# Designing an antibody Fv against a Lactococcus terminase

The target is the terminase from Lactococcus: MAKTKLELELSKLIDKNSASDVEIMRRYLSLVDTYKKLDKSIEKNGVMISVKNGKQNFLKSNPAVSEKVKVNAALIKLGEFFEKKRLEKSAEKGINLNELY

The starting Fv, numbered sequentially along each chain, is: VH: DVQLQESGPSLVKPSQTLSLTCSVTGDLGDLGRWSWIRKFPGNRLEYMGYVQLGFITLYNPSLKSRISITRDTSKNQYYLDLNSVTTEDTATYYCANPDIDYWGQGTLVTVSA VL: DIVLTQSPATLSVTPGNSVSLSCRASQSVKKFLHWYQQKSHESPRLLIKFAKYSESGIPSRFSGSGSGTDFTLSINSVETEDFGMYFCQQLETMPRTFGGGTKLEIK

Co-folded model of the target and the binder:
């Protein structure tokens, strides 16, 4: 499959020779995919689901809604690694040109 | 250059939802954390939160579940919804790019009966 | 949240004199601190990024220094157009908090 724009952007920020960097990127991309699958589940089944308690139906929140919150938190945490790389790369571009002299 | 412009109502009644649009010229990028920031009377700035990839969101805890930031990449726009507003939400609202070096012009929103 | 404390709250200066504005962080923000200027009815303008690097188009009389928890914005030979509010912002952690600001006013 062709690499996504996101995967290409992330790959520019990591050291491809670092097993740790590659694993962080792999986990981040996996969580993005998990989020998309949770969205599809909610689209198919709705945000509220009917649950039988032997005697009658009642409504409760689709478990995928709460799982999206957890996945969002994990994406924020792993995303700080990439955000700091991005900020540092942006700053170093200006500094490195001036410092070459 | 990236340019940003806020749009939406200038007057909102208490208990309603404040809804603003940020229109962006240029490439939004996938990794960008697109922010909302507000300035209260008395010159206090508050970072409200961001949206990334259209779905990864982080919100200032002071706003809890009242805030929603969403993105529409087909229109180069992202949005702020702030529910259950009070007069204490009266502020000038700014959108800002991921590096927070470009800000919109700001839009004053007054919450008043 | 990281708290940024700016001092003084108000700084009165005669044009031509030099001033220093302080921003102190409740924990290390390393170099990830920006300085903004905001004049009445305008959007904030980025002056200094990453503690010490001037944004394009900023007059050379503005300079920044510091790292970790203690940061300074210096303005050599203040001009009349420099009066307004000055804010620091940290970008080390979310939320990207701002300082309370320093008002620079004519003496």
């Amino acid at each position: 499959m062709a690499k996504t724009k996101l995967e290409l952007e992330l790959s520019k920020l990591i050291d491809k020779n670092s097993a740790s960097d590659v694993e962080i990127m792999r986990r981040y991309l996996s969580l993005v995919d998990t989020y998309k699958k949770l969205d599809k589940s909610i689209e198919k089944n709705g945000v509220m689901i009917s649950v039988k308690n032997g005697k009658q139906n009642f409504l409760k929140s689709n478990p995928a809604v709460s799982e999206k919150v957890k996945v969002n938190a994990a994406l924020i945490k792993l995303g700080e690694f990439f955000e700091k790389k991005r900020l540092e790369k942006s700053a170093e571009k200006g500094i490195n040109l001036n410092e070459l002299y | 250059d990236v340019q940003l412009q806020e749009s939406g109502p200038s007057l909102v009644k208490p208990s309603q939802t404040l809804s603003l649009t940020c229109s962006v010229t240029g490439d939004l990028g996938d990794l960008g954390r697109w922010s909302w920031i507000r300035k209260f009377p008395g010159n206090r700035l508050e970072y409200m939160g961001y949206v990334q990839l259209g779905f990864i969101t982080l919100y200032n805890p002071s706003l809890k579940s009242r805030i929603s930031i969403t993105r529409d990449t087909s229109k180069n726009q992202y949005y702020l919804d702030l529910n259950s507003v009070t007069t204490e939400d009266t502020a000038t609202y700014y959108c800002a790019n991921p590096d927070i070096d470009y800000w919109g012009q700001g839009t004053l929103v007054t919450v008043s009966a | 949240d990281i708290v940024l404390t700016q001092s003084p709250a108000t700084l009165s200066v005669t044009p031509g004199n030099s001033v220093s504005l302080s921003c102190r962080a409740s924990q290390s923000v390393k170099k990830f601190l920006h300085w903004y200027q905001q004049k009445s009815h305008e959007s904030p303008r980025l002056l200094i990024k990453f503690a010490k690097y001037s944004e394009s188009g900023i007059p050379s009389r503005f300079s920044g220094s510091g790292s970790g928890t203690d940061f300074t914005l210096s303005i050599n030979s203040v001009e009349t157009e420099d009066f307004g509010m000055y804010f620091c912002q940290q970008l080390e952690t979310m939320p990207r908090t701002f300082g309370g600001g320093t008002k620079l006013e004519i003496k």

All structures and changes in binding described here are computational predictions, not experimental observations.

## The light-chain edge and the heavy-chain loops

Round 1 makes light-chain F32->A, removing a ring that grazes target E88. The design ranks worse than the start, which remains the incumbent. Alanine makes no stable contact, and the salt bridge from heavy-chain D99 to target R86 disappears, so the ring may help seat the wider interface.

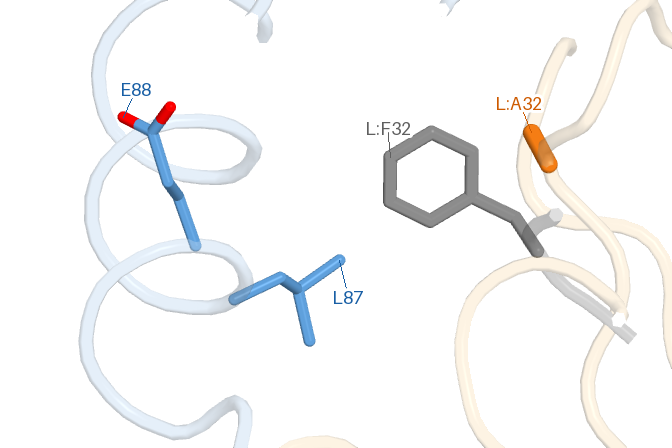
Light-chain F32->A near target L87 and E88, with the old side chain gray, the new one orange and target residues blue. Each close-up shows one of several predicted models, with close polar atoms joined by dashes; a bond that most other predictions lack is treated as absent in the text.

Round 2 combines heavy-chain L28->T + D30->T + D101->E. Only D30 has steady contacts, lying against target K5 and near the like-charged E9. The combination comes out ahead in the prediction and becomes the incumbent. T30 packs against target K5 and E9, hydrogen-bonding to E9 through backbone and side chain, while E101 brushes target S90 and T28 stays unengaged. A closer fit to E9 is a plausible cause, although no mutation is isolated.

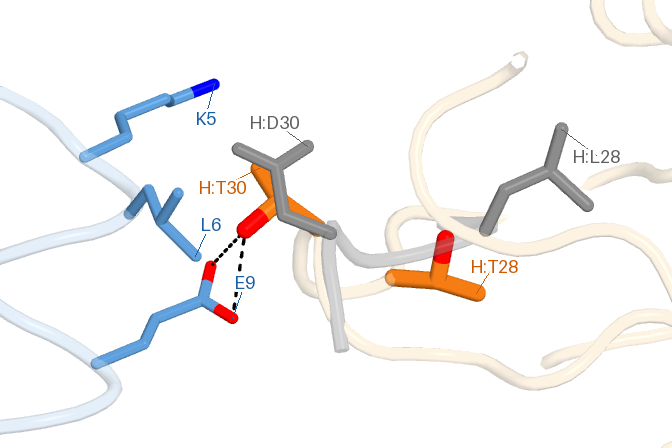
Heavy-chain D30->T + L28->T with target K5, L6 and E9.

Round 3 tries heavy-chain Q52->F + F55->H + E101->L. F55 rests on target V32 and Y35, while Q52 and E101 skim target Y28 and S90, respectively. Predicted binding is far weaker, and no reliable complex emerges. Placing polar histidine on a hydrophobic patch may contribute.

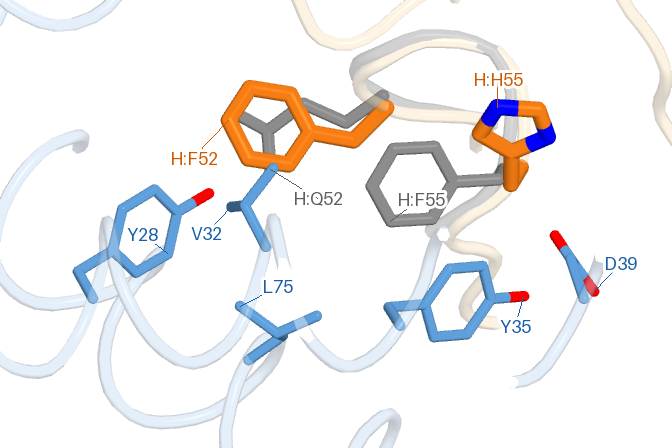
Heavy-chain F55->H + Q52->F among target Y28, V32 and Y35.

In round 4, heavy-chain R33->T replaces an arginine that forms a salt bridge with target E80, hydrogen-bonds to the G79 backbone and lies against E83. The predicted loss is large. The Fv cannot be placed with confidence, and threonine is probably too short to reach these partners.

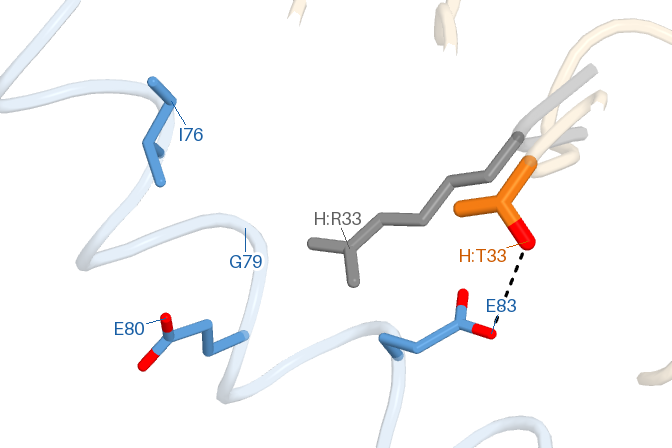
Heavy-chain R33->T with target G79, E80 and E83.

## The surface around target L6, Y28 and Y35

Round 5 makes heavy-chain L31->Y. The leucine nestles among target L6, E9 and L10, with its backbone hydrogen-bonded to E9. The mutant ranks far worse than the incumbent. Tyrosine reaches target L13 and bonds to R86 but gives up E9, suggesting that the bulkier ring shifts the loop along the helix.

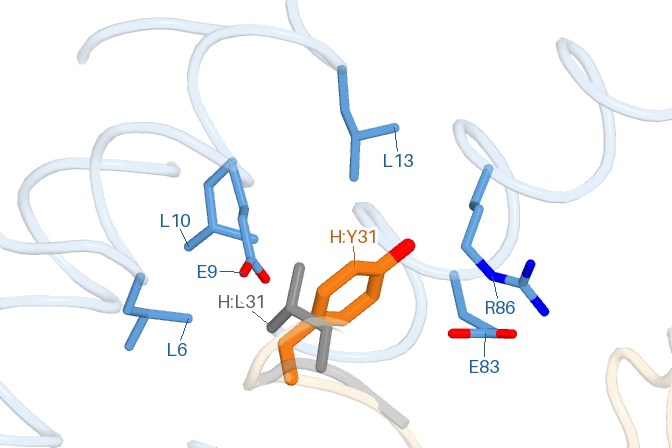
Heavy-chain L31->Y among target L6, E9, L10, L13 and R86.

Round 6 pairs heavy-chain L31->V + light-chain E92->R, changing the same leucine and a glutamate that holds target K84 by a salt bridge and a backbone hydrogen bond. The pair falls far behind in the prediction, leaving no trustworthy structure. Valine may underfill the leucine's site, and arginine may repel K84.

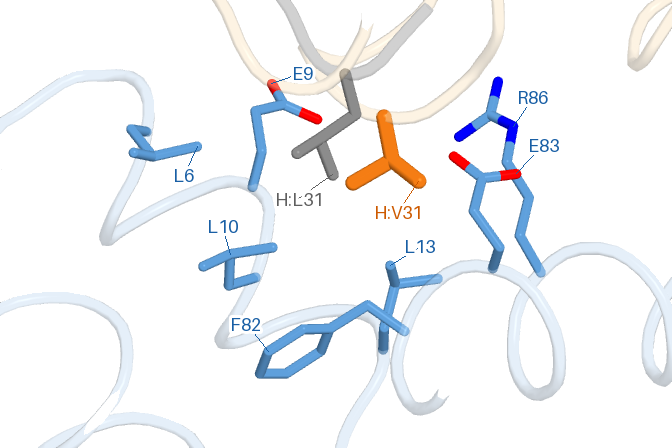
Heavy-chain L31->V with target L6, E9 and L10.

Round 7 introduces heavy-chain Y50->V + L53->A + T57->V. Y50 grazes target I76, L53 contacts target L6 and Y28, and the T57 backbone bonds to target N72. The set is predicted to be very harmful. The binding geometry is uncertain, but shrinking positions 50 and 53 plausibly removes supporting bulk.

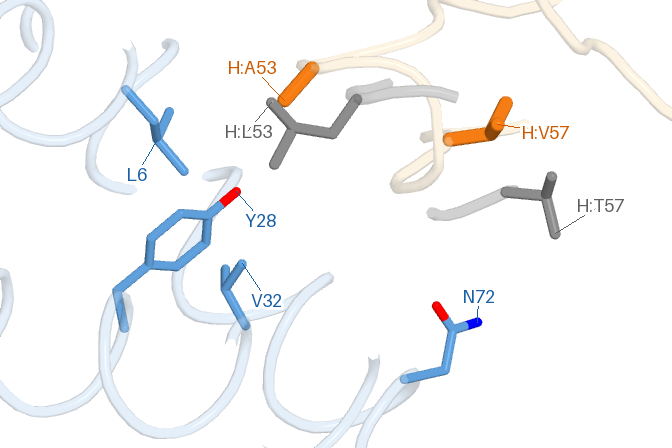
Heavy-chain L53->A + T57->V with target L6, Y28, V32 and N72.

Round 8 tests heavy-chain L31->Y + light-chain F32->T. In the incumbent, the leucine sits on target L6, E9 and L10, and the phenylalanine leans on target K84. Predicted binding is much weaker. Tyrosine now keeps the backbone bond to target E9 and reaches Y28, G79 and F82, while threonine holds nothing. Heavy-chain L53, F55 and T57 all lose contacts, possibly displaced by the tyrosine.

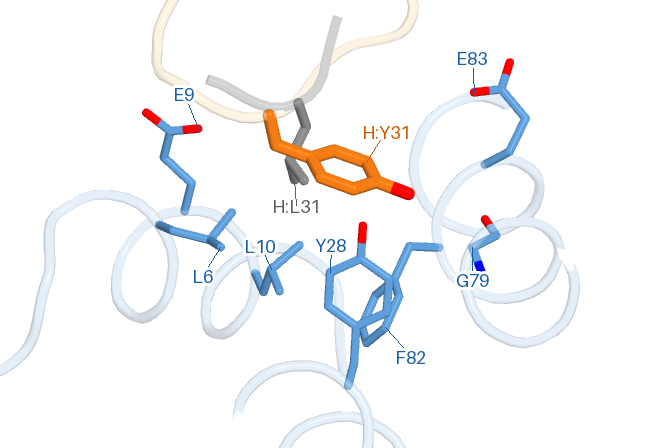
Heavy-chain L31->Y among target L6, E9, L10, Y28, G79 and F82.

Round 9 makes heavy-chain F55->L + light-chain S54->Y. F55 covers target V32 and Y35, whereas S54 has no stable partner. The design ranks worse. Leucine trades target V32 for K36 and adds a backbone bond to Y35, and the new tyrosine bonds backbone to backbone with target I95. These additions may not repay the lost aromatic packing.

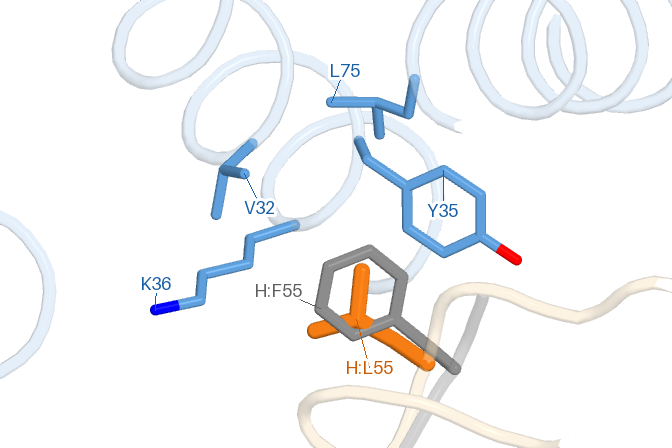
Heavy-chain F55->L with target V32, Y35 and K36.

Round 10 joins heavy-chain T30->P + F55->T + light-chain F50->W. T30 touches target K5 and bonds to E9, F55 covers target V32 and Y35, and F50 lies on target L87 and A91. A large predicted loss follows. Tryptophan adds target S90, but threonine loses V32, and heavy-chain positions 30 and 31 both stop hydrogen-bonding to E9. Proline, rigid and lacking an amide hydrogen, is a likely contributor.

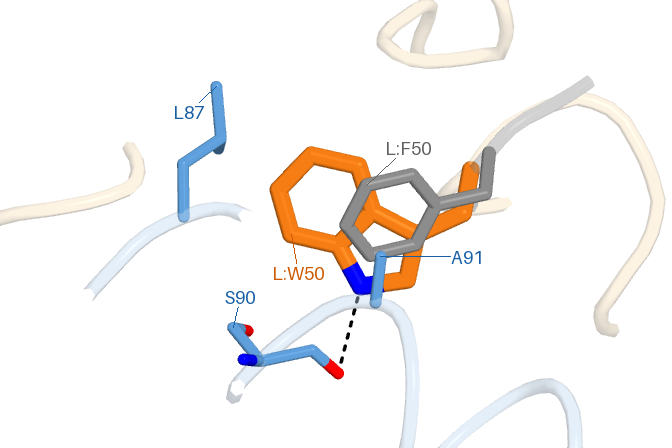
Light-chain F50->W near target L87, S90 and A91, with the old binder laid onto the new pose.

## The helix bearing target I76, E80 and E83

Round 11 makes heavy-chain L58->Y at a residue that rests on target I76. Predicted binding is stronger, and this design becomes the incumbent. Tyrosine keeps the I76 contact, and among other small shifts light-chain M94 settles against target E80. The broader ring may cover the isoleucine better, though the contacts alone do not establish why it helps.

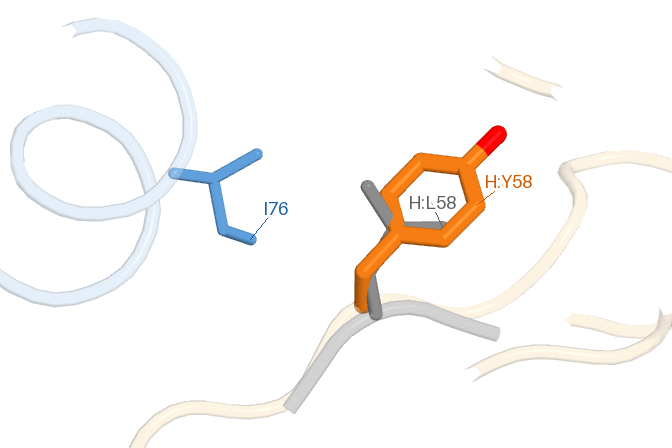
Heavy-chain L58->Y beside target I76.

Round 12 tries heavy-chain L53->V + Y58->H + light-chain L91->V, at residues touching target L6, I76 and L87, respectively. The design comes out far behind in the prediction, with no dependable binding mode. Each mutation trims hydrophobic surface, and the costs may accumulate.

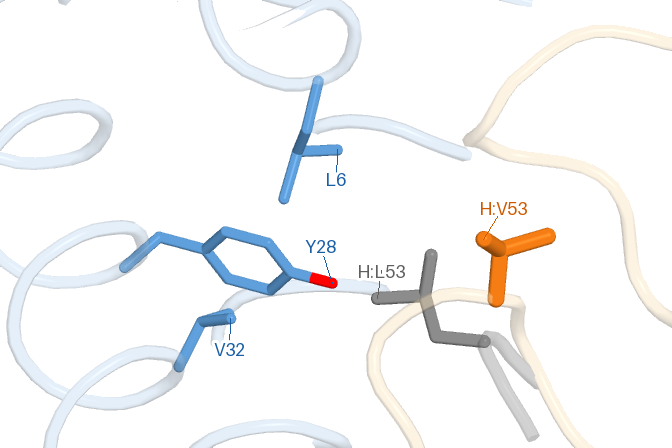
Heavy-chain L53->V with target L6, Y28 and V32.

Round 13 pairs heavy-chain R33->Y + I56->V. The arginine engages target G79, E80 and E83, and the isoleucine meets target L75. The pair is predicted to be harmless but brings no gain, so the incumbent stays. Valine retains L75, while tyrosine keeps the arginine's partners, holding E80 by a hydrogen bond. Reach and hydrogen bonding therefore seem more important here than positive charge.

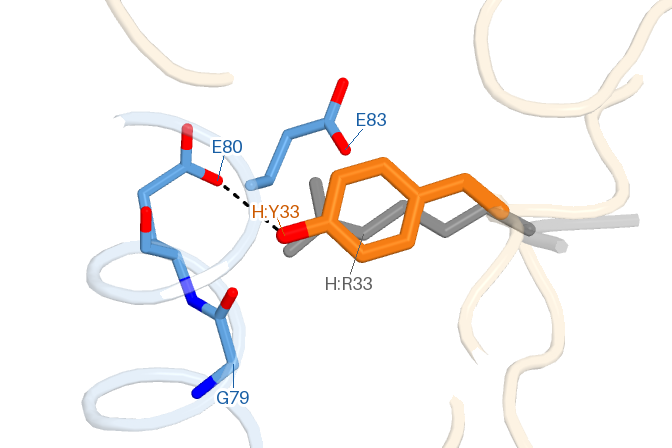
Heavy-chain R33->Y with target G79, E80 and E83.

Round 14 combines heavy-chain R33->Q + light-chain Y53->F + M94->Y. Besides the same arginine, this alters a tyrosine on target A91 and I95 and a methionine on target E80. The design ranks far worse. Glutamine retains only target E83, which the new tyrosine also engages, and phenylalanine merely brushes A91. Light-chain R96 moves its salt bridge from target E80 to E83. Releasing G79 and E80 is a plausible cause, consistent with round 4.

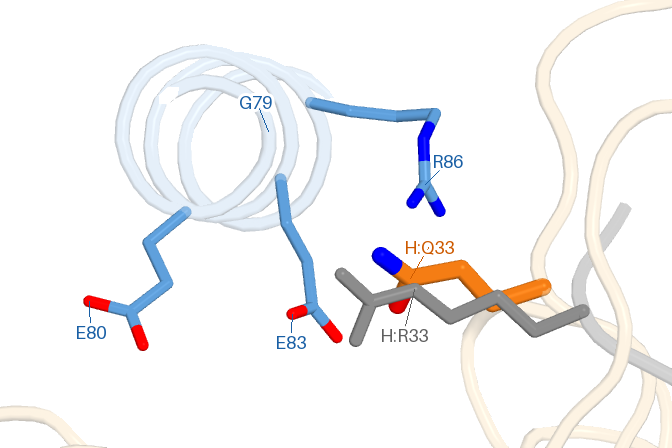
Heavy-chain R33->Q with target G79, E80, E83 and R86.

In round 15, light-chain M94->P changes only the methionine lying against target E80. The mutation is predicted to be harmful. Proline scarcely reaches E80 and other contacts persist, pointing to lost packing or an unfavorable constraint on the loop.

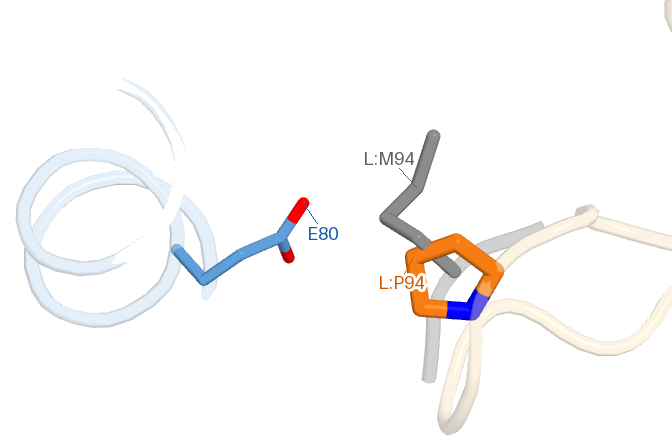
Light-chain M94->P beside target E80.

## The rim and base of the binding site

Round 16 makes heavy-chain T30->E + light-chain K52->D. T30 now packs against target L6 and E9 and hydrogen-bonds to E9, while K52 has no steady contact. The result is a predicted gain and a new incumbent. Glutamate loses the side-chain bond to target E9 but keeps the backbone bond and adds packing on K5. D52 stays unengaged, although light-chain K49 shifts its bond to the target S90 backbone, and light-chain F50 and Y53 release target L87 and I95. Glutamate's length may let it tolerate E9 better than the original aspartate does, but either mutation could account for the gain.

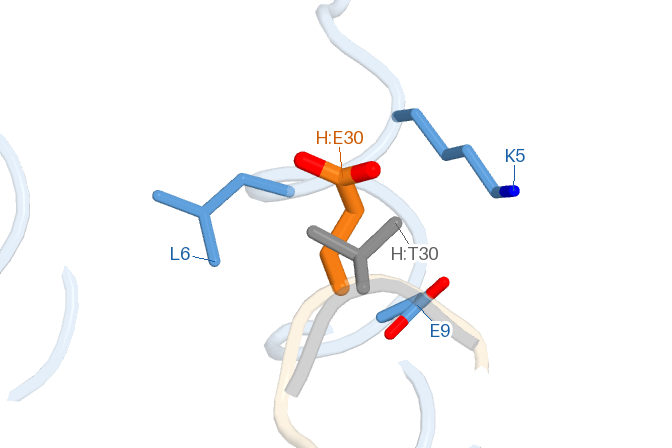
Heavy-chain T30->E with target K5, L6 and E9.

Round 17 tests heavy-chain Y50->I, at a tyrosine in only glancing contact with target I76. Predicted binding is far weaker, and the complex cannot be modelled reliably. So slight a contact does not explain the result. The ring may instead brace neighboring loops, which would also fit round 7.

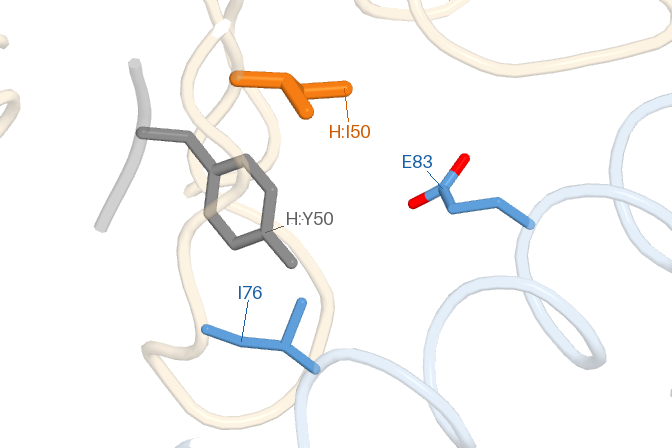
Heavy-chain Y50->I near target I76 and E83.

## The interface as a whole

The best design is the incumbent from round 16, which ranks far better than the start. It carries heavy-chain L28->T + D30->E + L58->Y + D101->E and light-chain K52->D.

Its sequence is: VH: DVQLQESGPSLVKPSQTLSLTCSVTGDTGELGRWSWIRKFPGNRLEYMGYVQLGFITYYNPSLKSRISITRDTSKNQYYLDLNSVTTEDTATYYCANPDIEYWGQGTLVTVSA VL: DIVLTQSPATLSVTPGNSVSLSCRASQSVKKFLHWYQQKSHESPRLLIKFADYSESGIPSRFSGSGSGTDFTLSINSVETEDFGMYFCQQLETMPRTFGGGTKLEIK

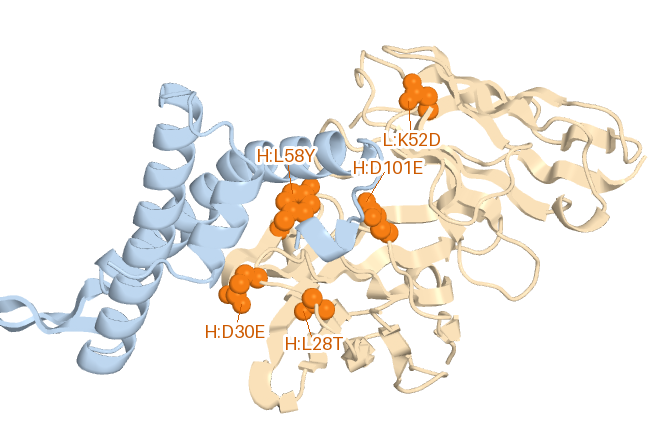
The whole final complex, with the target pale blue, the binder pale orange and side chains that differ from the start as orange spheres.

Along target K5 to L10, the predictions favor leucine at heavy-chain 31 and glutamate or threonine at 30, with both backbones bonded to target E9. At target G79 and E80, they favor a long hydrogen-bond donor, arginine or tyrosine, at heavy-chain 33, supported by light-chain M94. Near target I76, they favor tyrosines at heavy-chain 50 and 58, and beside target K84 to E88, the ring of light-chain F32.

Evidence from combined mutations is less certain, but supports hydrophobic heavy-chain L53 and F55 over target L6, Y28, V32 and Y35. It also supports light-chain L91 on target L87, light-chain E92 opposite target K84, and heavy-chain E101 opposite target R86.

The predictions disfavor tyrosine at heavy-chain 31, shorter side chains at heavy-chain 33, proline in the contact loops where tried, and replacing these aromatic residues with smaller ones. New contacts alone are a poor guide, since several designs that gain them while surrendering established ones rank worse.